Engineer: The target is a pyocin activator PrtN family protein from Pseudomonas, possibly just one domain of it: MITTLERLTAKHNKEVLTLTEVREEYFQGITTKHLQRLMREGKVTLKVTQPYPGRRAPKVVHLADLADWLDELANSNKPAAHQAA

The starting binder is a nanobody: QVQLVESGGGLVQAGGSLRLSCAASGSTSRINLKGWYRQAPGKERELVAAIFNSGRLNYADSVKGRFTISRDNAKNTVYLQMNSLKPEDTAVYYCNFFRFSLEGGRFDYDDYWGKGTPVTVSS

A model of the two together, with the target as the first chain:
């Protein structure tokens, strides 16, 4: 009964990771530049935020959003759903 | 290996419609994202529309309400219906099949592209 968020919280013991920390932990086979390209292409739909405006502001990932993305990844490996819309 | 062949591009007047098709051959069992991308001269390739294996859809803001992605899993084919075409839609359109997985922190992916089908929208 442990949710993905509970597991991540226990692992990281904080609410937020930097994008660099996420890459180092979950995207070990690619560079940060490569990861950002996949995000721009809509292939990695991980939500990334900046705590304040500016191109130099750090890019961070909330653990709740990381948990959602990991769950979506698992769902994307299932048979295609019926397209009703 | 996956091979992708796009068709349906061409020259069309503004306000017109085109339907692009992308036929896939080869081993597609692990593909979990299919999509259309486009590249105009001097610009970066950009997302147009994608469909996840789950059925979730993703459209670029510039095409919402005008373009529709769909699929026929039995035929291994993905489509892009393009309505209300504008000169700004002029580009080479590429089909992409994308496989990704995450095991023990290691992200792995394969990225299959077609050769593209040119679309020209005249005013």
């Amino acid at each position: 009964m442990i949710t993905t968020l509970e597991r991540l919280t226990a692992k990281h013991n904080k609410e937020v990771l930097t994008l660099t920390e996420v890459r180092e932990e979950y995207f070990q086979g690619i560079t940060t530049k490569h990861l950002q390209r996949l995000m721009r292409e809509g292939k990695v739909t991980l939500k990334v935020t900046q705590p304040y405006p500016g191109r130099r502001a750090p890019k961070v990932v909330h653990l709740a959003d990381l948990a959602d993305w990991l769950d979506e990844l698992a769902n994307s490996n299932k048979p295609a759903a019926h397209q009703a819309a | 290996q996956v091979q992708l062949v796009e068709s349906g591009g061409g020259l069309v007047q503004a306000g017109g419609s085109l339907r692009l098709s992308c036929a896939a051959s080869g081993s597609t069992s692990r593909i979990n994202l299919k999509g259309w991308y486009r590249q105009a001269p001097g610009k970066e390739r950009e997302l147009v529309a994608a469909i996840f294996n789950s059925g979730r859809l993703n459209y670029a803001d510039s095409v919402k309400g005008r373009f529709t992605i769909s699929r026929d899993n039995a035929k291994n084919t993905v489509y892009l219906q393009m309505n209300s075409l504008k000169p700004e839609d002029t580009a080479v359109y590429y089909c992409n099949f994308f496989r990704f997985s995450l095991e023990g922190g290691r992200f792995d992916y394969d990225d299959y592209w077609g050769k593209g089908t040119p679309v020209t929208v005249s005013s």

How does it sit?

Analyst: The structures are predicted, and every outcome is computed from them rather than measured. Numbering runs sequentially along each chain, not by an antibody scheme. The binder's CDR3 lies across hydrophobic target residues including Phe27, Ile30, Leu38, Trp69 and Leu73. CDR1 and CDR2 reach the helix bearing the target's Glu72 and Ser76, while several binder side chains surround the target's Lys43. This design is our first reference.

Engineer: Would N53S+N96E+F100Y tighten or loosen the grip on the target?

Analyst: Loosen it greatly, by prediction. In the reference, CDR2's Asn53 hydrogen-bonds to the target backbone at Ser76 and Lys78. In CDR3, Asn96 bonds to the target's Lys43 and Phe100 rests on its Leu73. The variant has no reliable placement, and the blame can't be divided.

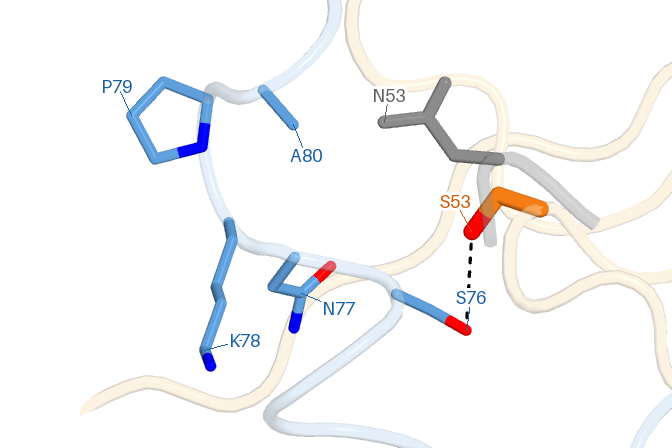
N53S near the target's Ser76 to Ala80, with the old side chain gray, the new one orange and target residues blue. Each close-up shows one of several predicted models, with close polar atoms joined by dashes; some don't hold up in repeat predictions, and the text doesn't count them.

Engineer: Evaluate S54G: better binder, worse binder, or equivalent?

Analyst: Equivalent, as modelled. CDR2's Ser54 only grazes the target's Glu72, Asn75 and Ser76, and glycine still brushes Ser76, so the hydroxyl apparently contributes little here. The reference stays.

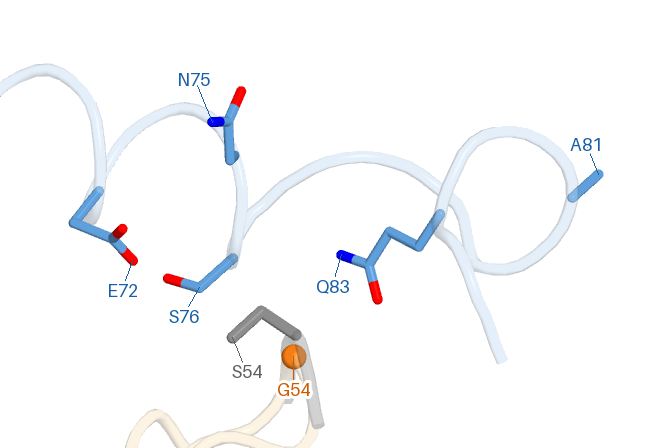
S54G beside the target's Glu72, Asn75 and Ser76.

Engineer: Can L33S be regarded as beneficial for engaging the target?

Analyst: No, it is predicted to be detrimental. CDR1's Leu33 lies against the target's Lys43, and with serine the binding mode becomes uncertain. A short polar group probably cannot cover the lysine's hydrocarbon stem as leucine does.

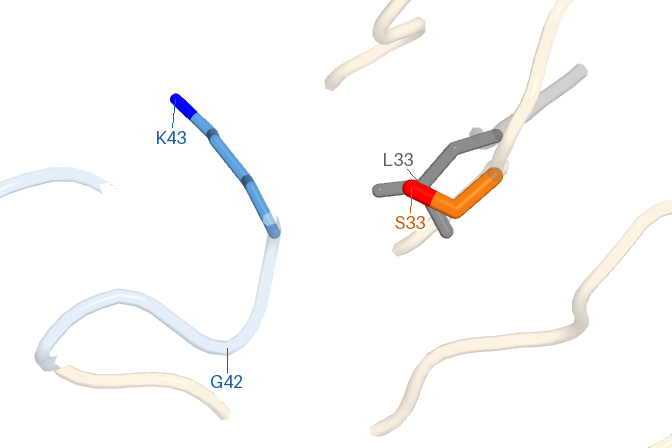
L33S near the target's Gly42 and Lys43.

Engineer: Rate F52R+F98L+R106S as positive, negative, or null for affinity.

Analyst: Strongly negative in the prediction. CDR2's Phe52 and CDR3's Arg106 hardly touch the target, whereas CDR3's Phe98 presses on its Leu38 and Lys43. Phe98 has the most contact to lose, but without a trustworthy pose or separate edits, that is only a suspicion.

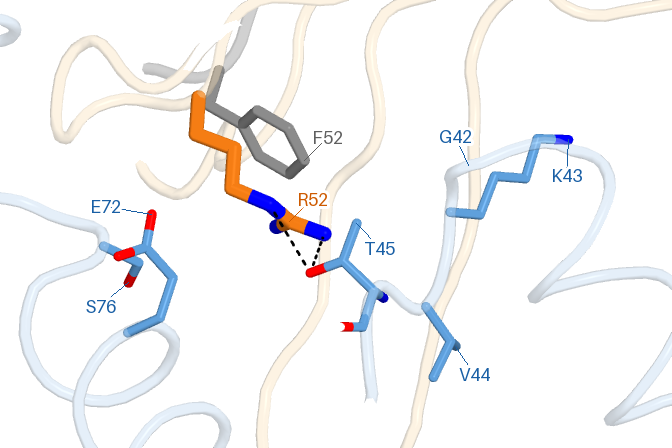
F52R near the target's Gly42, Thr45, Glu72 and Ser76.

Engineer: Is it correct to say that F107E+Y109S outperforms the reference?

Analyst: Incorrect; predicted binding is on par. These CDR3 aromatics cover the target's Phe27, Ile30, His34, Leu38 and Val44. Glu107 keeps only Ile30, and Ser109 makes no lasting contact. The binder shifts, however, bringing its Phe52 onto the target's Glu72 and its Phe100 onto Phe27, which may compensate. We keep the reference.

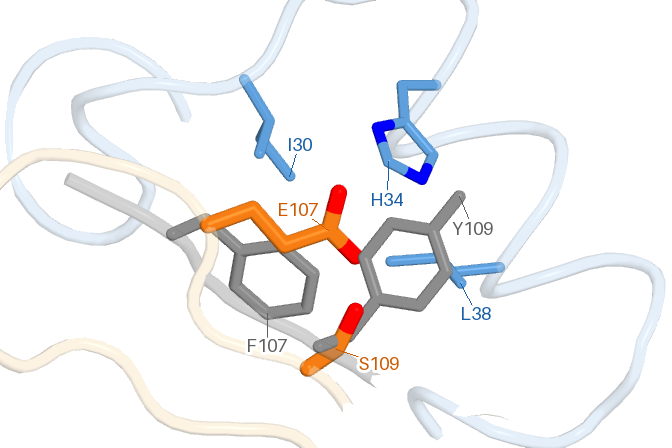
F107E+Y109S near the target's Ile30, His34 and Leu38, with the old binder laid onto the new pose.

Engineer: Does N96F cost us anything in binding?

Analyst: Yes, a great deal of predicted binding is lost, and no dependable pose remains. The binder's Asn96 hydrogen-bonds to the target's Lys43. Phenylalanine cannot make that bond, and its ring may crowd the side chains around the lysine.

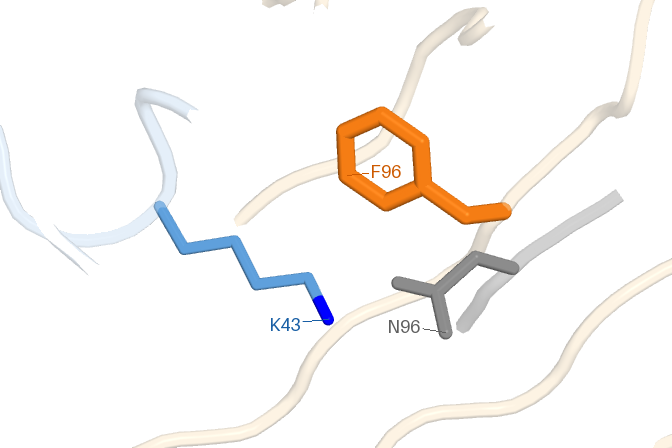
N96F beside the target's Lys43.

Engineer: Would N58I tighten or loosen the grip?

Analyst: Neither, the prediction suggests. CDR2's Asn58 skims the target's Gly42, and isoleucine skims Gly42 and Thr45. Contacts elsewhere come and go, but this position seems too peripheral to reward a hydrophobic group. Asn58 stays.

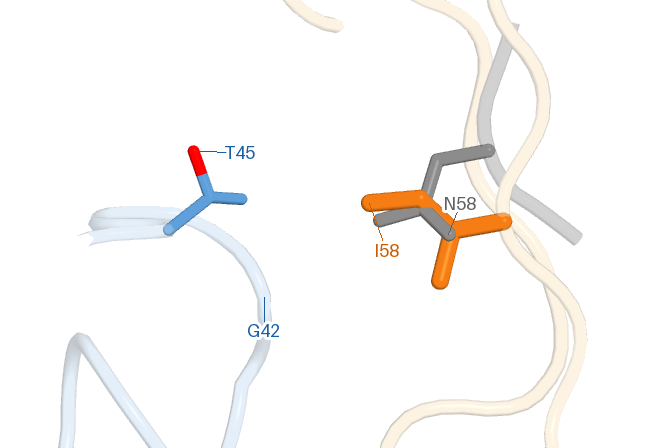
N58I near the target's Gly42 and Thr45.

Engineer: How does L33Q+N96E+F107Y compare: better, worse, or equivalent?

Analyst: A far worse binder, as computed, with no convincing placement. The binder's Leu33 and Asn96 both meet the target's Lys43, and its Phe107 sits among Phe27, Ile30, Leu38 and Val44. Glutamate might seem a natural partner for lysine, yet neither design containing it fares well, though it never appears alone.

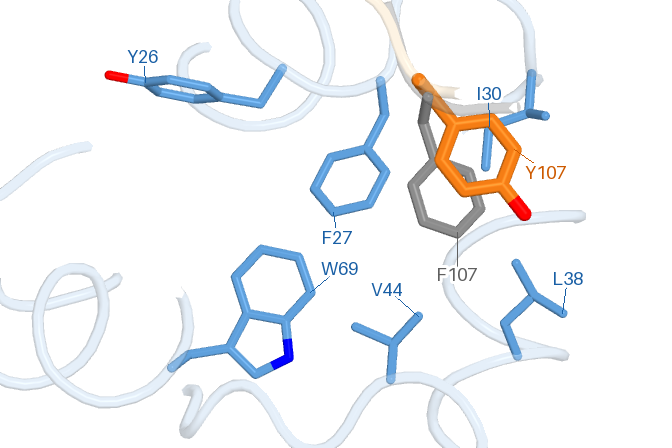
F107Y among the target's Phe27, Ile30, Leu38 and Val44.

Engineer: Can N96S+F98Y+F100W be regarded as beneficial?

Analyst: No, it is expected to be severely detrimental. It shortens the binder side chain that bonds to the target's Lys43 and enlarges the rings lying on Leu38, Lys43 and Leu73. Crowding is plausible, but the pose is too uncertain to show it.

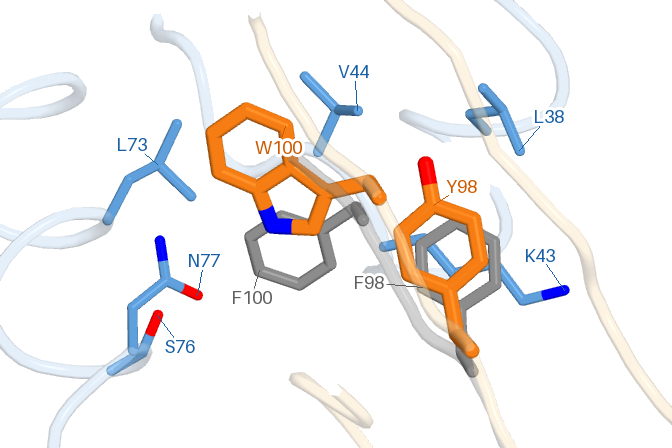
F100W and F98Y near the target's Leu38, Lys43 and Leu73.

Engineer: Is N53H+F100S positive, negative, or null for affinity?

Analyst: Positive, by prediction, and it becomes the reference. His53 rests on the target's Ser76, where Asn53 bonded to the backbone. Ser100 merely brushes the target's Leu73 and Asn77, giving up the phenylalanine's packing. The contacts don't explain the gain, and neither edit can claim it alone.

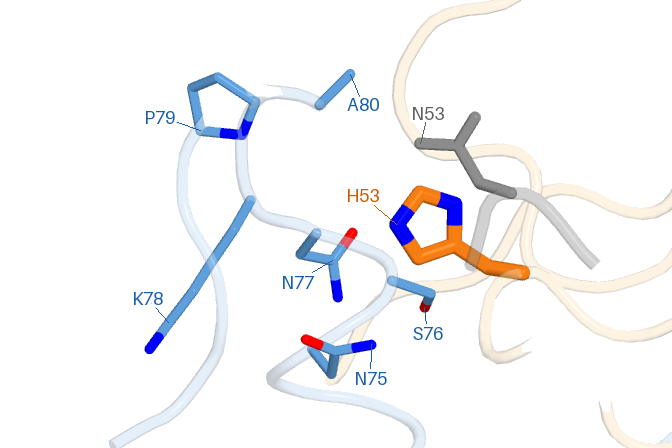
N53H beside the target's Asn75 to Ala80.

Engineer: Does D111Y outperform this reference?

Analyst: No, it underperforms badly in the prediction. CDR3's Asp111 forms a salt bridge with the target's Lys43, despite lying near the like-charged Glu41. Tyrosine only leans on the lysine, and the binder's framework Tyr37 stops packing there. The charge pair seems worth more than relief from the repulsion.

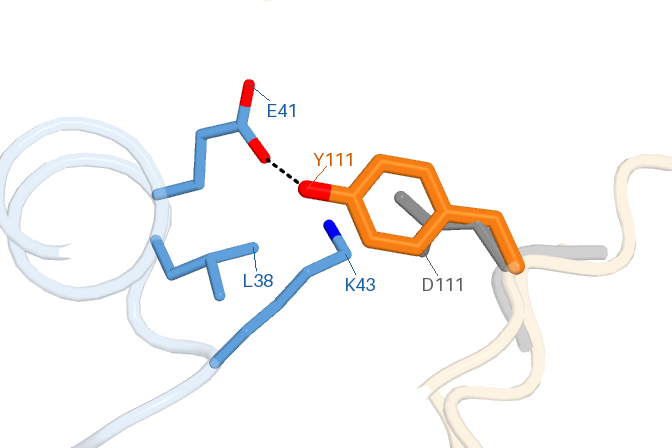
D111Y near the target's Leu38, Glu41 and Lys43.

Engineer: Does F98L by itself cost us anything?

Analyst: Yes, modelled binding falls sharply. Leucine keeps the phenylalanine's contact with the target's Lys43 but misses Leu38, and the binder's Tyr109 loses a hydrogen bond to the target's Arg37. Leucine may fit this spot poorly, which need not mean that only a ring will do.

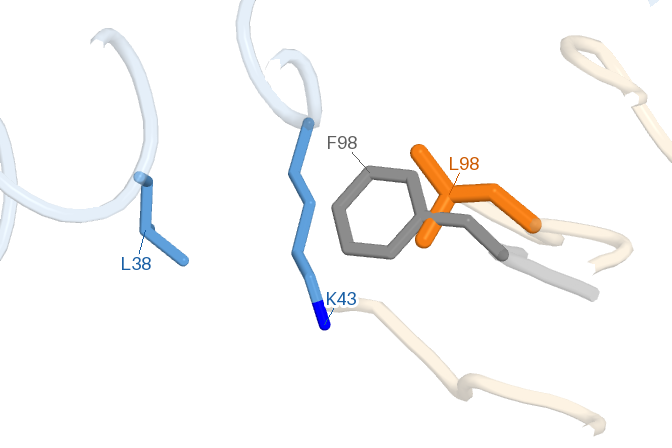
F98L beside the target's Leu38 and Lys43.

Engineer: Would S100Y tighten or loosen the grip?

Analyst: Loosen it, according to the prediction. Where the binder's serine makes only glancing contact, tyrosine packs against the target's Trp69 and Leu73 and hydrogen-bonds to Trp69. Meanwhile, the binder's Tyr37 comes off the target's Lys43. A ring here may gain local contact at the expense of the overall fit.

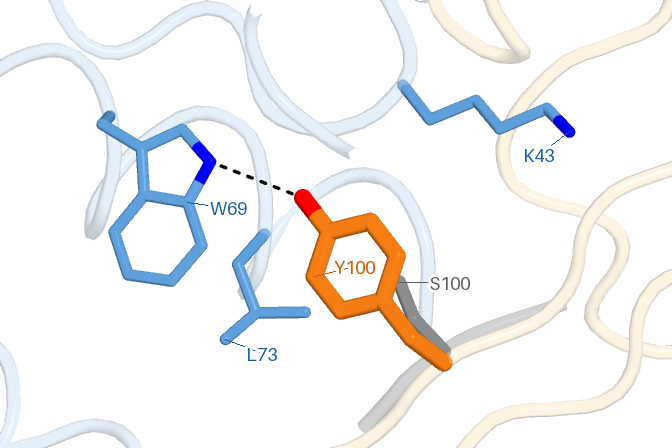
S100Y near the target's Lys43, Trp69 and Leu73.

Engineer: Evaluate L102Q: better, worse, or equivalent?

Analyst: A better binder, as predicted, and the new reference. In the outgoing reference, CDR3's Leu102 simply rests on the target's Tyr26. Glutamine keeps that contact, reaches Trp69 and Leu70, and hydrogen-bonds to the Tyr26 backbone. Its stem can pack while its amide bonds, which probably suits this partly polar site.

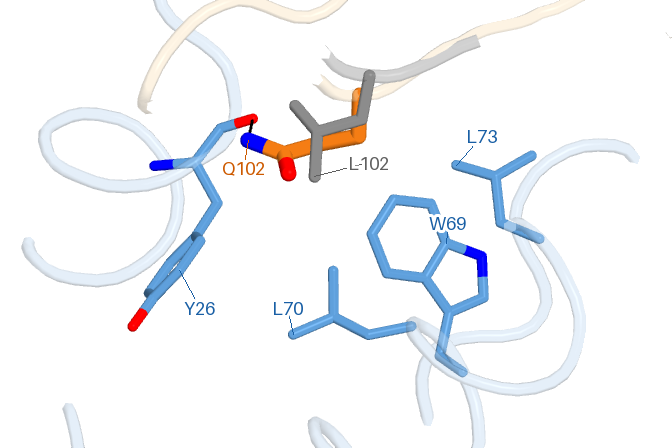
L102Q among the target's Tyr26, Trp69, Leu70 and Leu73.

Engineer: Can N58Q+R106S+Y109V be regarded as beneficial?

Analyst: No, it is highly detrimental in the model. Gln58 scarcely reaches the target, while Ser106 bonds to its backbone at Tyr26 and Gln28, which arginine only grazed. Val109 retains hydrophobic packing but drops the tyrosine's bonds to the target's His34 and Arg37. The binder's Gln102 and Arg56 also lose bonds, to Tyr26 and Thr45 respectively. These losses may together outweigh the gains.

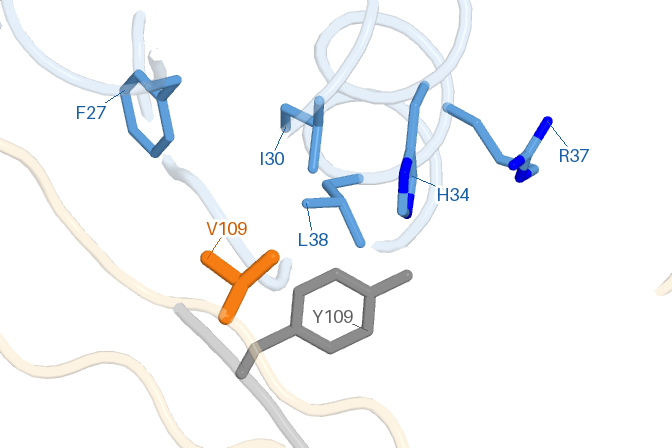
Y109V near the target's Phe27, Ile30, His34, Arg37 and Leu38.

Engineer: Rate F52R+H53N+F98L for affinity.

Analyst: Negative, the prediction says. Arg52 adds hydrogen bonds to the target's Thr45 and packs on Glu72, but the binder's Arg56 loses its links to both, so the arginines may compete. Asn53 lacks the backbone bonds that histidine makes in this reference, to the target's Asn75 and Lys78. Leu98 again misses the target's Leu38.

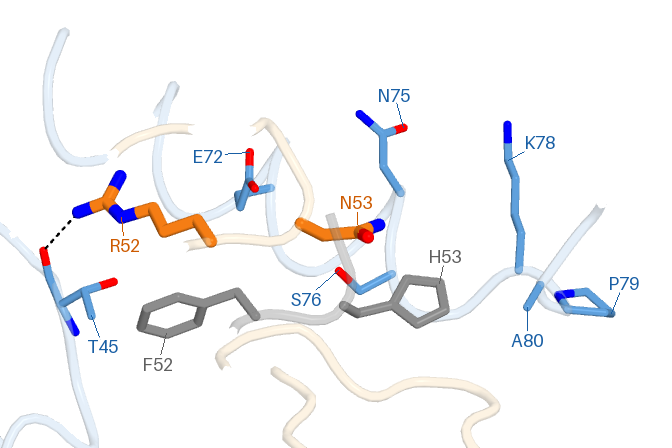
H53N and F52R near the target's Thr45, Glu72 and Asn75 to Ala80.

Engineer: Is it correct to say that H53N+S54T+F98S outperforms the reference?

Analyst: Correct; it is predicted to bind better, and becomes the reference. Asn53 trades the histidine's bonds for one to the target's Ser76 backbone. Thr54 packs on Ser76, whereas serine bonded to Glu72. Ser98 abandons the target's Leu38 and Lys43, but the binder's Tyr109 now packs on and bonds to that lysine. Serine may leave room for this where leucine does not, though no edit is isolated.

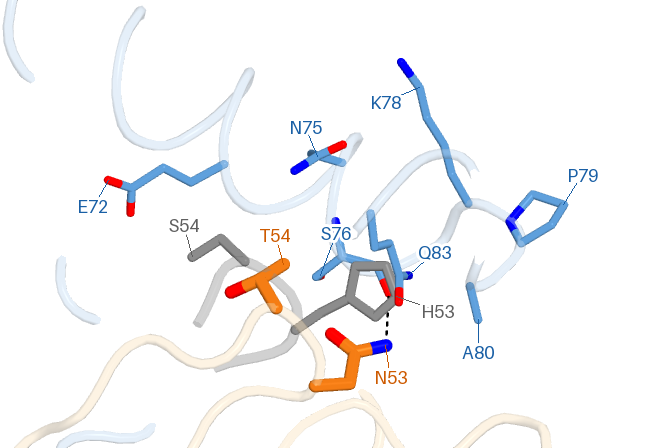
H53N and S54T near the target's Glu72, Asn75 and Ser76.

Engineer: Does N96M+F107L+Y109F cost us anything?

Analyst: Yes, predicted binding drops steeply, with no credible pose left. The binder's Asn96 now only grazes the target's Lys43, but methionine adds bulk there. Leu107 replaces a ring nestled among the target's Phe27, Ile30, Val44, Trp69 and Leu73, and Phe109 lacks the hydroxyl that bonds to Lys43. Any of these could contribute.

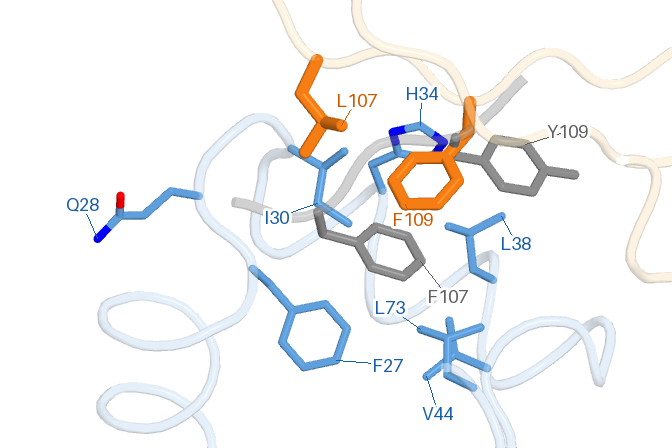
F107L+Y109F near the target's Phe27, Ile30, Leu38 and Val44, with the variant laid onto the earlier design's pose.

Engineer: Which design is best overall?

Analyst: The one carrying S54T+F98S+F100S+L102Q, with position 53 back to asparagine. It is predicted to bind far better than the start, through a confidently modelled interface: QVQLVESGGGLVQAGGSLRLSCAASGSTSRINLKGWYRQAPGKERELVAAIFNTGRLNYADSVKGRFTISRDNAKNTVYLQMNSLKPEDTAVYYCNFSRSSQEGGRFDYDDYWGKGTPVTVSS

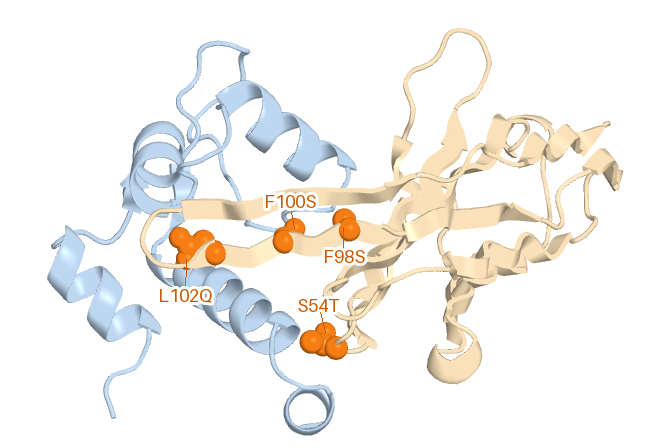
The whole final complex, with the target pale blue, the binder pale orange and side chains that differ from the start as orange spheres.

Engineer: What does this target want from a binder?

Analyst: The predictions favor enclosing the target's Lys43 with hydrophobic Leu33, acidic Asp111, and Tyr37 and Tyr109, which both pack and hydrogen-bond. They also favor keeping the binder's Asn96, since every design replacing it fares much worse, although only phenylalanine appears alone.

In the best model, the binder's Phe107 covers the target's hydrophobic patch around Phe27, Val44 and Trp69, though a shifted pose manages without it and Tyr109. Beside that patch, Gln102 is preferred to leucine, offering an amide to the target's Tyr26 backbone. The binder's Arg56 pairs with the target's Glu72 and Thr45, while compact polar Asn32, Asn53 and Thr54 meet its Ser76.

Serine suits binder positions 98 and 100, at least with the accompanying edits. The predictions discourage leucine at 98, tyrosine at 100, serine at 33 and bulky replacements at 96 or 111. Extra contact is not enough in these models if it disturbs the arrangement around the target's Lys43.